Side-chain edits in a minibinder against an allene oxide cyclase barrel-like protein

The target was an allene oxide cyclase barrel-like domain-containing protein from Actinomycetes, and the sequence used may represent one domain of it.

Target sequence: MLSISAVPGAADESTGETAHQTSDRATGCVAMKGLKEEILDGSMRDLGGRYPYNVGGSATYFDRLTDADGKRIATVYGRANIPSRLENGDMAEYSDERIEFSDGAVEAQGIYDITKAEKGAWQYLPVVGIEGRYRGMLGKRHFQITKMGKSLNGWIELCPAKSSSSVK

Starting binder, 81 residues: MSLEEQYKQVLIKKMKKYHKEAEVSDKDLEKKVEKVRNLSDEDLKQELISVGYDPDKSPADVADENVQFALFMLLRKFLRS

The predicted pose of the binder on its target:
């Protein structure tokens, strides 16, 4: 079962959106599906290799993010390292990314299972909207490595942040 | 040449290679590159520090995460501005 809880239950498609996004007026959520990501520059050092714990594997990356039609929509500026193993023995990877769109920016950071990711399993990073249209939104950046060090599939979902306040 | 000038040269090279990924036209690129070219060594050092990196290694160390990430953060900043 997918663990994506931000998907709205009642969506009404709005007009005026760019081709790479859909918006749900009832919830304010935005979804960007069918994304392709190409690694254009950076370094990658033994991120998926076998090694004793705390191997210090690291990467930096500068990626092009395109929509399903092949249109460039964003640039990813990222870094990653392998700080430890997960409880299941797989390698944990931490990433910190800034993703720049024409109409704003988001930050994605967190830990995921790089051992499973290099075998093609989907992973995600929590995201926070930090600029422009996405300011004050929260969500997930889902990704699937299709060719290690080269390309990924992905999708991004964002919703207005819910207050933890009990007012209303 | 100074370490700061080495970083400046690499930064300008990346700007020229990747400016279209930041939606910067060929016309606007020259203006942004000239701004970087005119930074003093001290200005560039402060820019690197502002993105969390006090320069102590050659930018030719392409495997070093801190070096490369600092370059990408400056690339973002100067293409965006």
């Amino acid at each position: 079962m997918l663990s994506i809880s931000a998907v709205p239950g009642a969506a009404d498609e709005s007009t005026g959106e760019t081709a790479h996004q859909t918006s749900d007026r009832a919830t304010g959520c935005v979804a960007m599906k069918g994304l392709k990501e190409e690694i254009l520059d950076g370094s990658m050092r033994d991120l998926g290799g076998r090694y004793p714990y705390n191997v210090g594997g690291s990467a930096t990356y500068f990626d092009r993010l395109t929509d399903a039609d092949g249109k460039r929509i964003a640039t990813v500026y990222g870094r990653a390292n392998i700080p430890s193993r997960l409880e299941n023995g797989d390698m944990a990877e931490y990433s910190d990314e800034r993703i720049e769109f024409s109409d704003g920016a988001v930050e994605a950071q967190g830990i995921y299972d790089i051992t499973k990711a290099e075998k093609g399993a989907w992973q995600y990073l929590p995201v926070v909207g930090i600029e422009g249209r996405y300011r004050g939104m929260l969500g997930k950046r889902h990704f699937q490595i299709t060719k290690m060090g080269k390309s990924l599939n992905g999708w991004i979902e964002l919703c207005p942040a819910k207050s933890s306040s009990s007012v209303k | 040449m100074s370490l700061e000038e080495q970083y400046k040269q690499v930064l300008i090279k990346k700007m020229k290679k990747y400016h279209k990924e930041a939606e910067v036209s060929d016309k606007d690129l020259e203006k942004k590159v000239e701004k970087v070219r005119n930074l003093s060594d001290e200005d560039l050092k402060q820019e690197l520090i502002s993105v969390g990196y006090d320069p102590d290694k050659s930018p030719a160390d392409v495997a070093d995460e801190n070096v490369q990430f600092a370059l990408f953060m400056l690339l973002r900043k100067f293409l965006r501005s």

The site lay almost entirely on the target's strands. It included the hydrophobic and aromatic residues L40, F62 and Y77, the glycines G42 and G78, and small polar residues such as S58, T60 and T75. Charge came from D41, D96, E100 and several arginines, among them R72 in a loop. The binder faced this surface mainly with helices 1 and 4.

Every structure and binding outcome described here was computed, and nothing was measured. Each step made one edit to the parent sequence, the best design up to that point, and was judged against it.

Step 1. A22L, in helix 1, gave a much higher predicted affinity. The alanine had made no consistent contact with the target, whereas the leucine reached target T75. The neighboring binder residue E21 also settled against target R64. The larger hydrophobic side chain probably filled space that a methyl group had left empty. A22L was carried forward in the parent sequence.

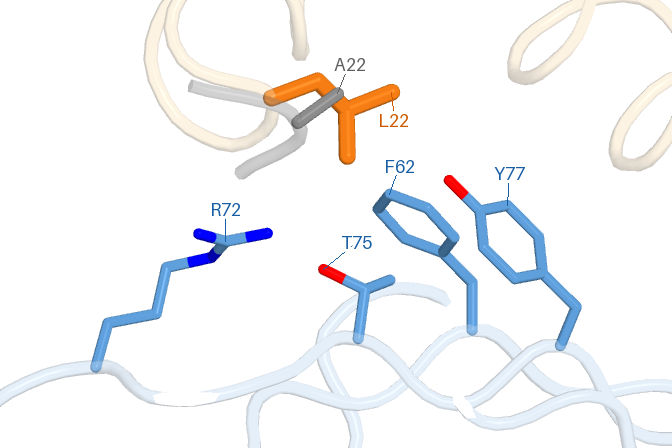
A22L near target F62, R72, T75 and Y77, with the old side chain in gray, the new one in orange and target residues in blue. Dashes in these pictures mark polar contacts in a single prediction; the discussion ignores those that don't recur across predictions.

Step 2. F69V, in helix 4, underperformed the parent sequence by a wide margin in silico. The phenylalanine had lain across target G78 and R79, but valine reached only R79, and binder L22 lost its contact with target T75. A glycine in a strand leaves backbone exposed for a flat ring to cover, and valine was probably too short to do so. F69 was retained.

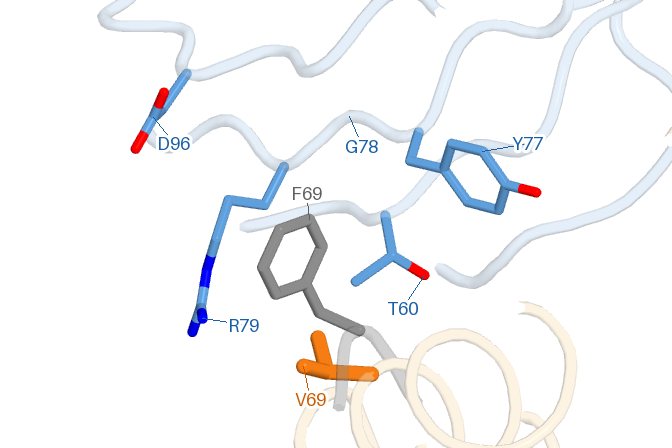
F69V with target T60, Y77, G78, R79 and D96.

Step 3. With F69I at the same position, predicted affinity was much lower. Isoleucine touched target T60 and R79 but missed G78, while binder M73 parted from target Y77 and binder L22 from target T75. An extra carbon did not repair the defect seen with valine, which suggested that the shape of the ring mattered beyond its hydrophobicity. The edit was discarded.

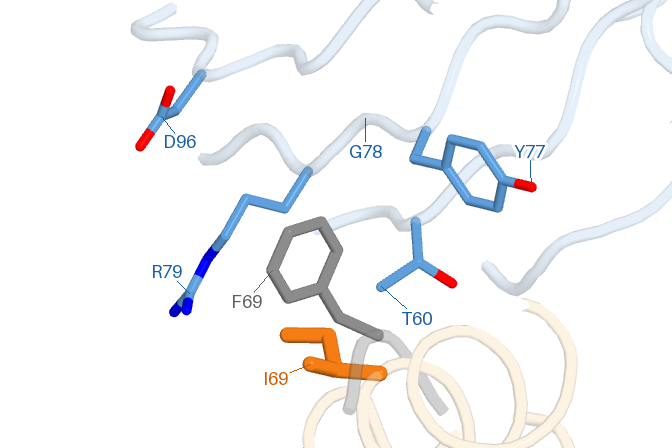
F69I beside target T60, Y77, G78 and R79.

Step 4. E21F, in helix 1, lowered the predicted affinity. The glutamate had rested against target L40, F62 and R64 while forming salt bridges with R64 and R72. Phenylalanine covered those residues and target T75 as well, but could not pair with the arginines, and binder L22 lost touch with T75. Broader nonpolar contact apparently did not repay the lost polar interactions, and E21 stayed.

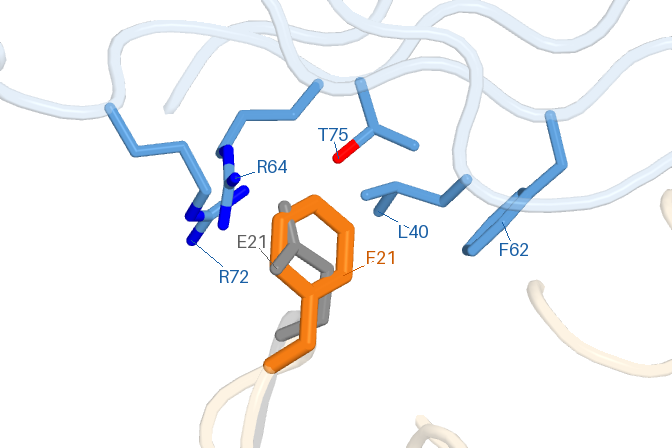
E21F among target L40, F62, R64, R72 and T75.

Step 5. R76H, in helix 4, left the predicted affinity essentially unchanged. The arginine had lain along target Y77, R98 and E100, forming a salt bridge with E100 but bringing its positive charge close to R98. Histidine kept contact with Y77 and E100 and hydrogen-bonded to Y77. That bond and the relief of repulsion may have offset the salt bridges to E100 lost at binder positions 76 and 80. The parent sequence kept R76.

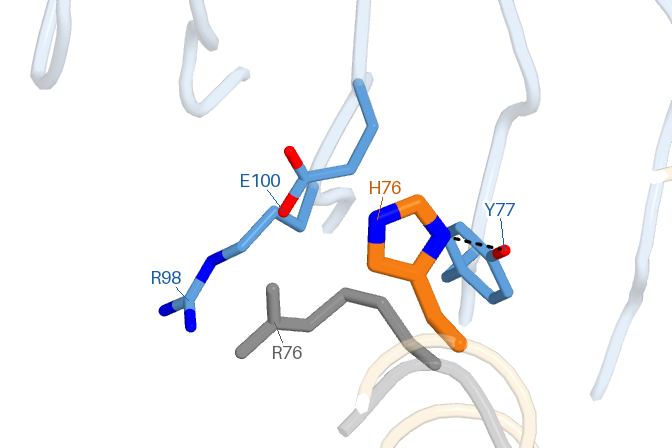
R76H with target Y77, R98 and E100.

Step 6. The helix 4 edit F69Q underperformed in silico. Glutamine touched target R79 and hydrogen-bonded to it, but gave up the ring's contact with G78. Binder L22 again left target T75. The hydrogen bond may explain why the penalty was smaller than for valine or isoleucine, although all three left G78 uncovered. The edit was not kept.

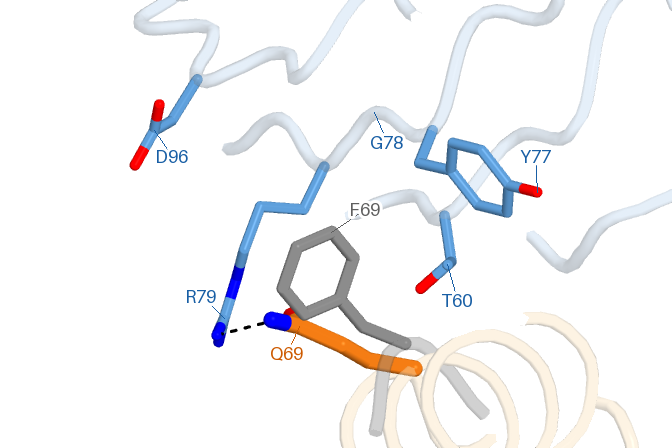
F69Q near target Y77, G78 and R79.

Step 7. R80S, in helix 4, performed on a par with the parent sequence in silico. The arginine had formed a salt bridge with target E100 while sitting near the like charge of target R72. Serine only grazed E100. An attraction and a repulsion were removed together and may have roughly cancelled. R80 remained.

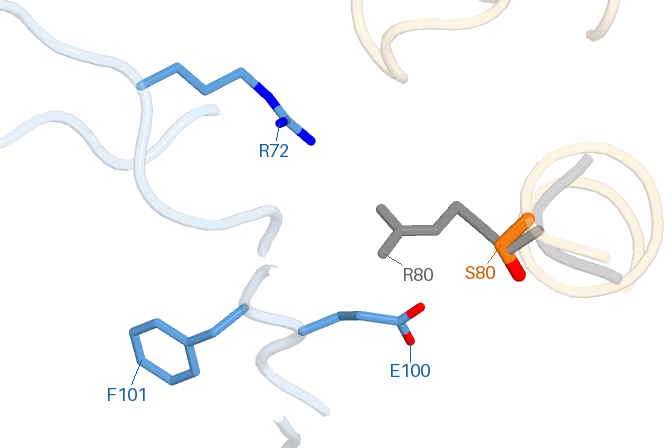
R80S with target R72, E100 and F101.

Step 8. Predicted affinity was lower with R76A, in helix 4. Alanine still touched target Y77, but lost the arginine's contacts with R98 and E100, including the salt bridge. Histidine had done without that bridge at no evident cost, so the position probably needed reach and some polar interaction more than a positive charge. The edit was dropped.

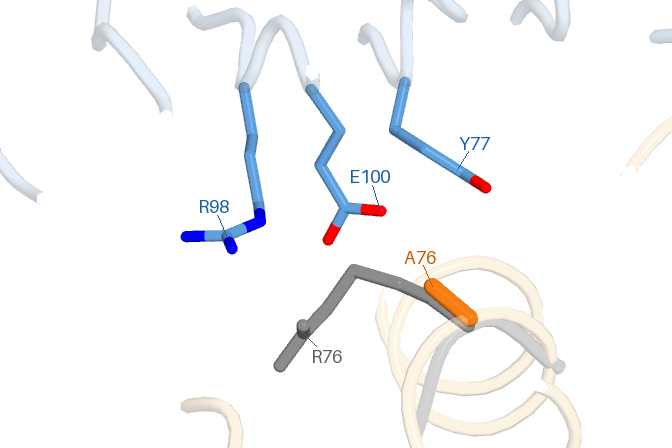
R76A beside target Y77, R98 and E100.

Step 9. E21W, in helix 1, made no appreciable difference to predicted affinity. Tryptophan gave up the glutamate's salt bridges and its contact with target F62. It lay against target L40, R64, T66 and R72 and hydrogen-bonded to T75. Unlike phenylalanine, it offered a polar group and left the contact of binder L22 intact, either of which could explain why it was tolerated. The parent sequence kept E21.

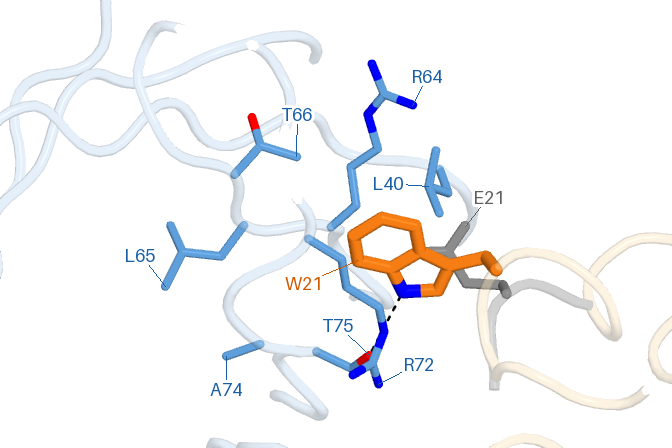
E21W among target L40, R64, T66, R72 and T75.

Step 10. Q68D, in helix 4, was neutral in silico. The glutamine had only brushed target T60, whereas aspartate sat against it and hydrogen-bonded to target S43. The added contacts brought no evident benefit, perhaps because drawing a carboxylate away from water cost about as much as they returned. Q68 was retained.

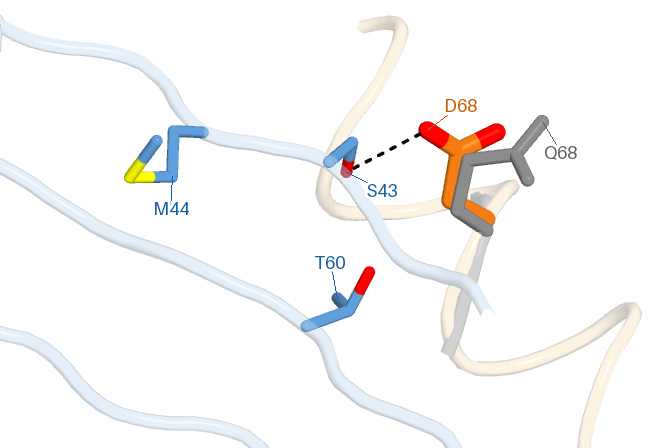
Q68D with target S43, M44 and T60.

Step 11. After N66S, in helix 4, predicted affinity stayed about level. Asparagine and serine each made only glancing contact with target R79, and nothing shifted elsewhere in the interface. Exchanging small polar side chains seemed to matter little at so lightly engaged a position. The edit was not adopted.

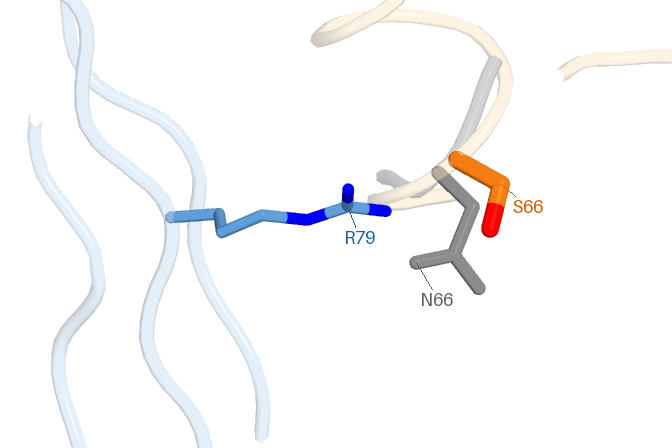
N66S beside target R79.

Step 12. Y18Q, in helix 1, roughly matched the parent sequence in silico. The tyrosine had touched target D41 and F62 and hydrogen-bonded to D41, while glutamine kept only the F62 contact. The salt bridge to target D41 passed from binder K14 to binder K17. The aromatic ring thus appeared dispensable, possibly helped by this rearrangement, but the edit was not carried forward.

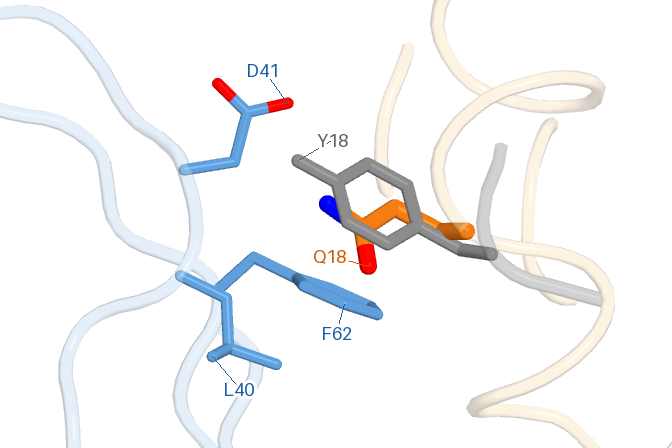
Y18Q with target L40, D41 and F62.

Step 13. Y18N, at the same position, outperformed the parent sequence in silico. Asparagine preserved the tyrosine's hydrogen bond to target D41 and its contacts with D41 and F62. Binder K17 moved against D41 and took over the salt bridge from binder K14. Glutamine had produced the same exchange of lysines without a gain, so the advantage may have come from admitting K17 while keeping the hydrogen bond. Y18N joined A22L in the parent sequence.

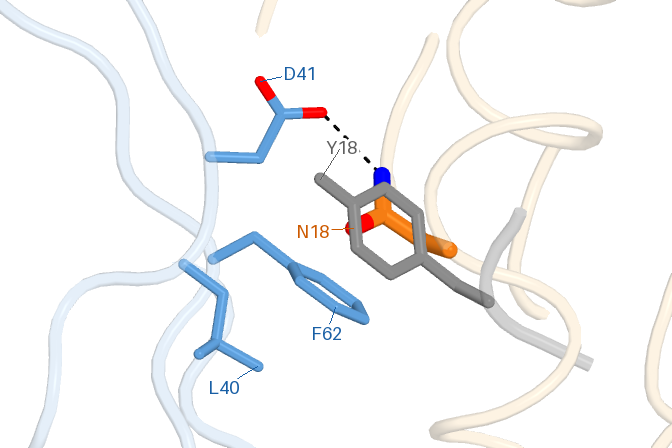
Y18N with target L40, D41 and F62.

Step 14. E65R, in helix 4, gave a lower predicted affinity. The glutamate had touched target S58 and hydrogen-bonded to it. Arginine stayed against S58 but bonded to target N81 instead, and placed its charge near target R79. Repulsion between the arginines was a plausible contributor to the loss. E65 was kept.

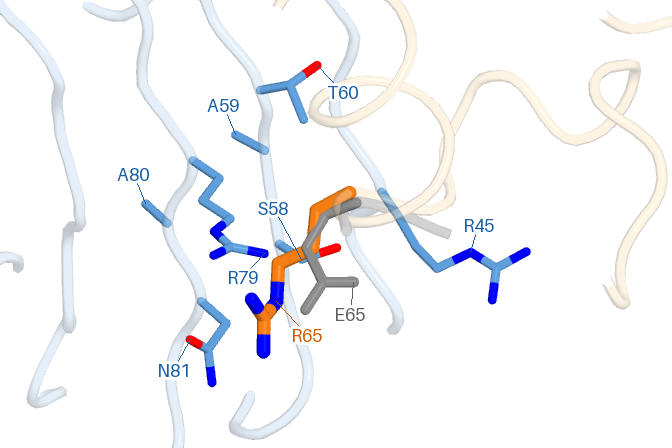
E65R near target R45, S58, R79 and N81.

Step 15. With L75F, in helix 4, predicted affinity was much as before. The leucine had only skimmed target F62 and Y77, and phenylalanine engaged both more fully. However, binder F72 lost contact with target G42, and binder R80 no longer rested against target E100. The larger ring seemed to gain contact at its neighbors' expense, and L75 stayed.

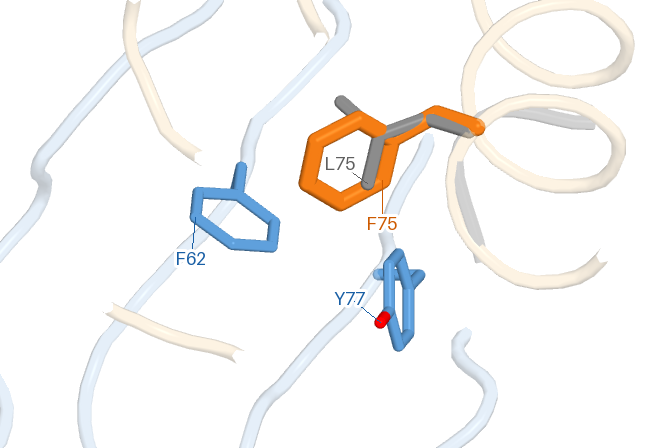
L75F beside target F62 and Y77.

Step 16. E65D, in helix 4, underperformed the parent sequence in silico. Aspartate kept the glutamate's hydrogen bond to target S58, added contacts with A59 and T60, and bonded to the backbone of A59. These contacts did not explain the decline, since the shorter side chain appeared the more closely engaged. The edit was set aside.

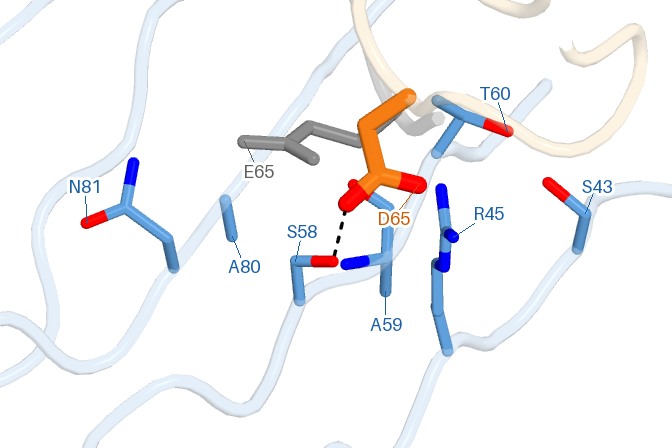
E65D near target S43, R45, S58, A59 and T60.

Step 17. For L75R, in helix 4, predicted affinity was far lower. Arginine lay against target F62, where leucine had lightly touched both F62 and Y77. Elsewhere, binder N18 lost its hydrogen bond to target D41 and its contact with F62, and binder R76 no longer lay against target R98. A long, charged side chain probably suited this aromatic patch poorly and disturbed the contacts of helix 1. The edit was rejected.

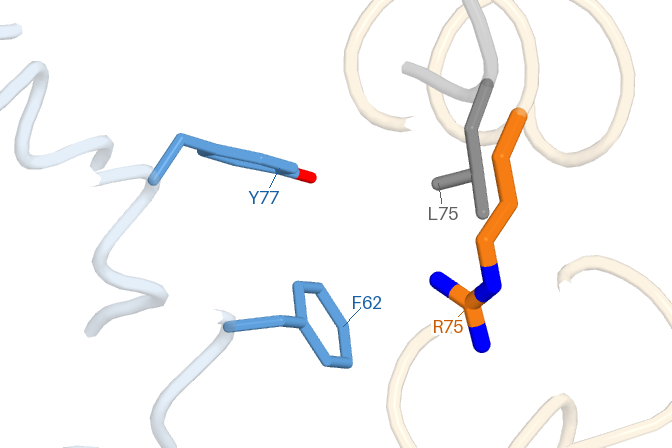
L75R beside target F62 and Y77.

The best design of the series carried A22L and Y18N. It far outperformed the starting binder in silico, and its interface was predicted with confidence.

Final binder: MSLEEQYKQVLIKKMKKNHKELEVSDKDLEKKVEKVRNLSDEDLKQELISVGYDPDKSPADVADENVQFALFMLLRKFLRS

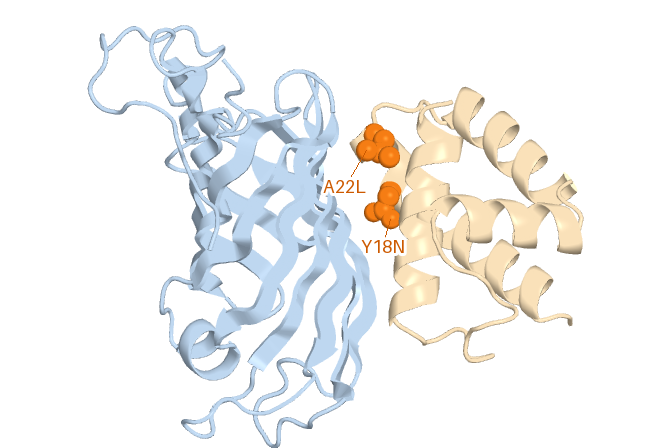
The whole final complex, with the target in pale blue, the binder in pale orange and the changed side chains, L22 and N18, as orange spheres.

On binder helix 1, the predictions favored leucine over alanine at position 22, where it first reached target T75 and in the final model lay against target F62. At position 18 they favored a compact asparagine hydrogen-bonded to target D41, with binder K17 supplying a salt bridge. Position 21 did best when it combined surface contact with a polar interaction, as glutamate did with target R64 and R72 or tryptophan with target T75. Phenylalanine there was disfavored.

On binder helix 4, the predictions favored phenylalanine at 69 over target G78 and R79, glutamate at 65 beside target S58, leucine or phenylalanine at 75, and arginine or histidine at 76 reaching target Y77 and E100. Binder F72 and M73 also lay in the interface but were not varied, while positions 66, 68 and 80 tolerated the single replacement tried at each. The edits most to avoid, by predicted affinity, were valine or isoleucine at 69 and arginine at 75, followed by glutamine at 69, arginine or aspartate at 65, and alanine at 76.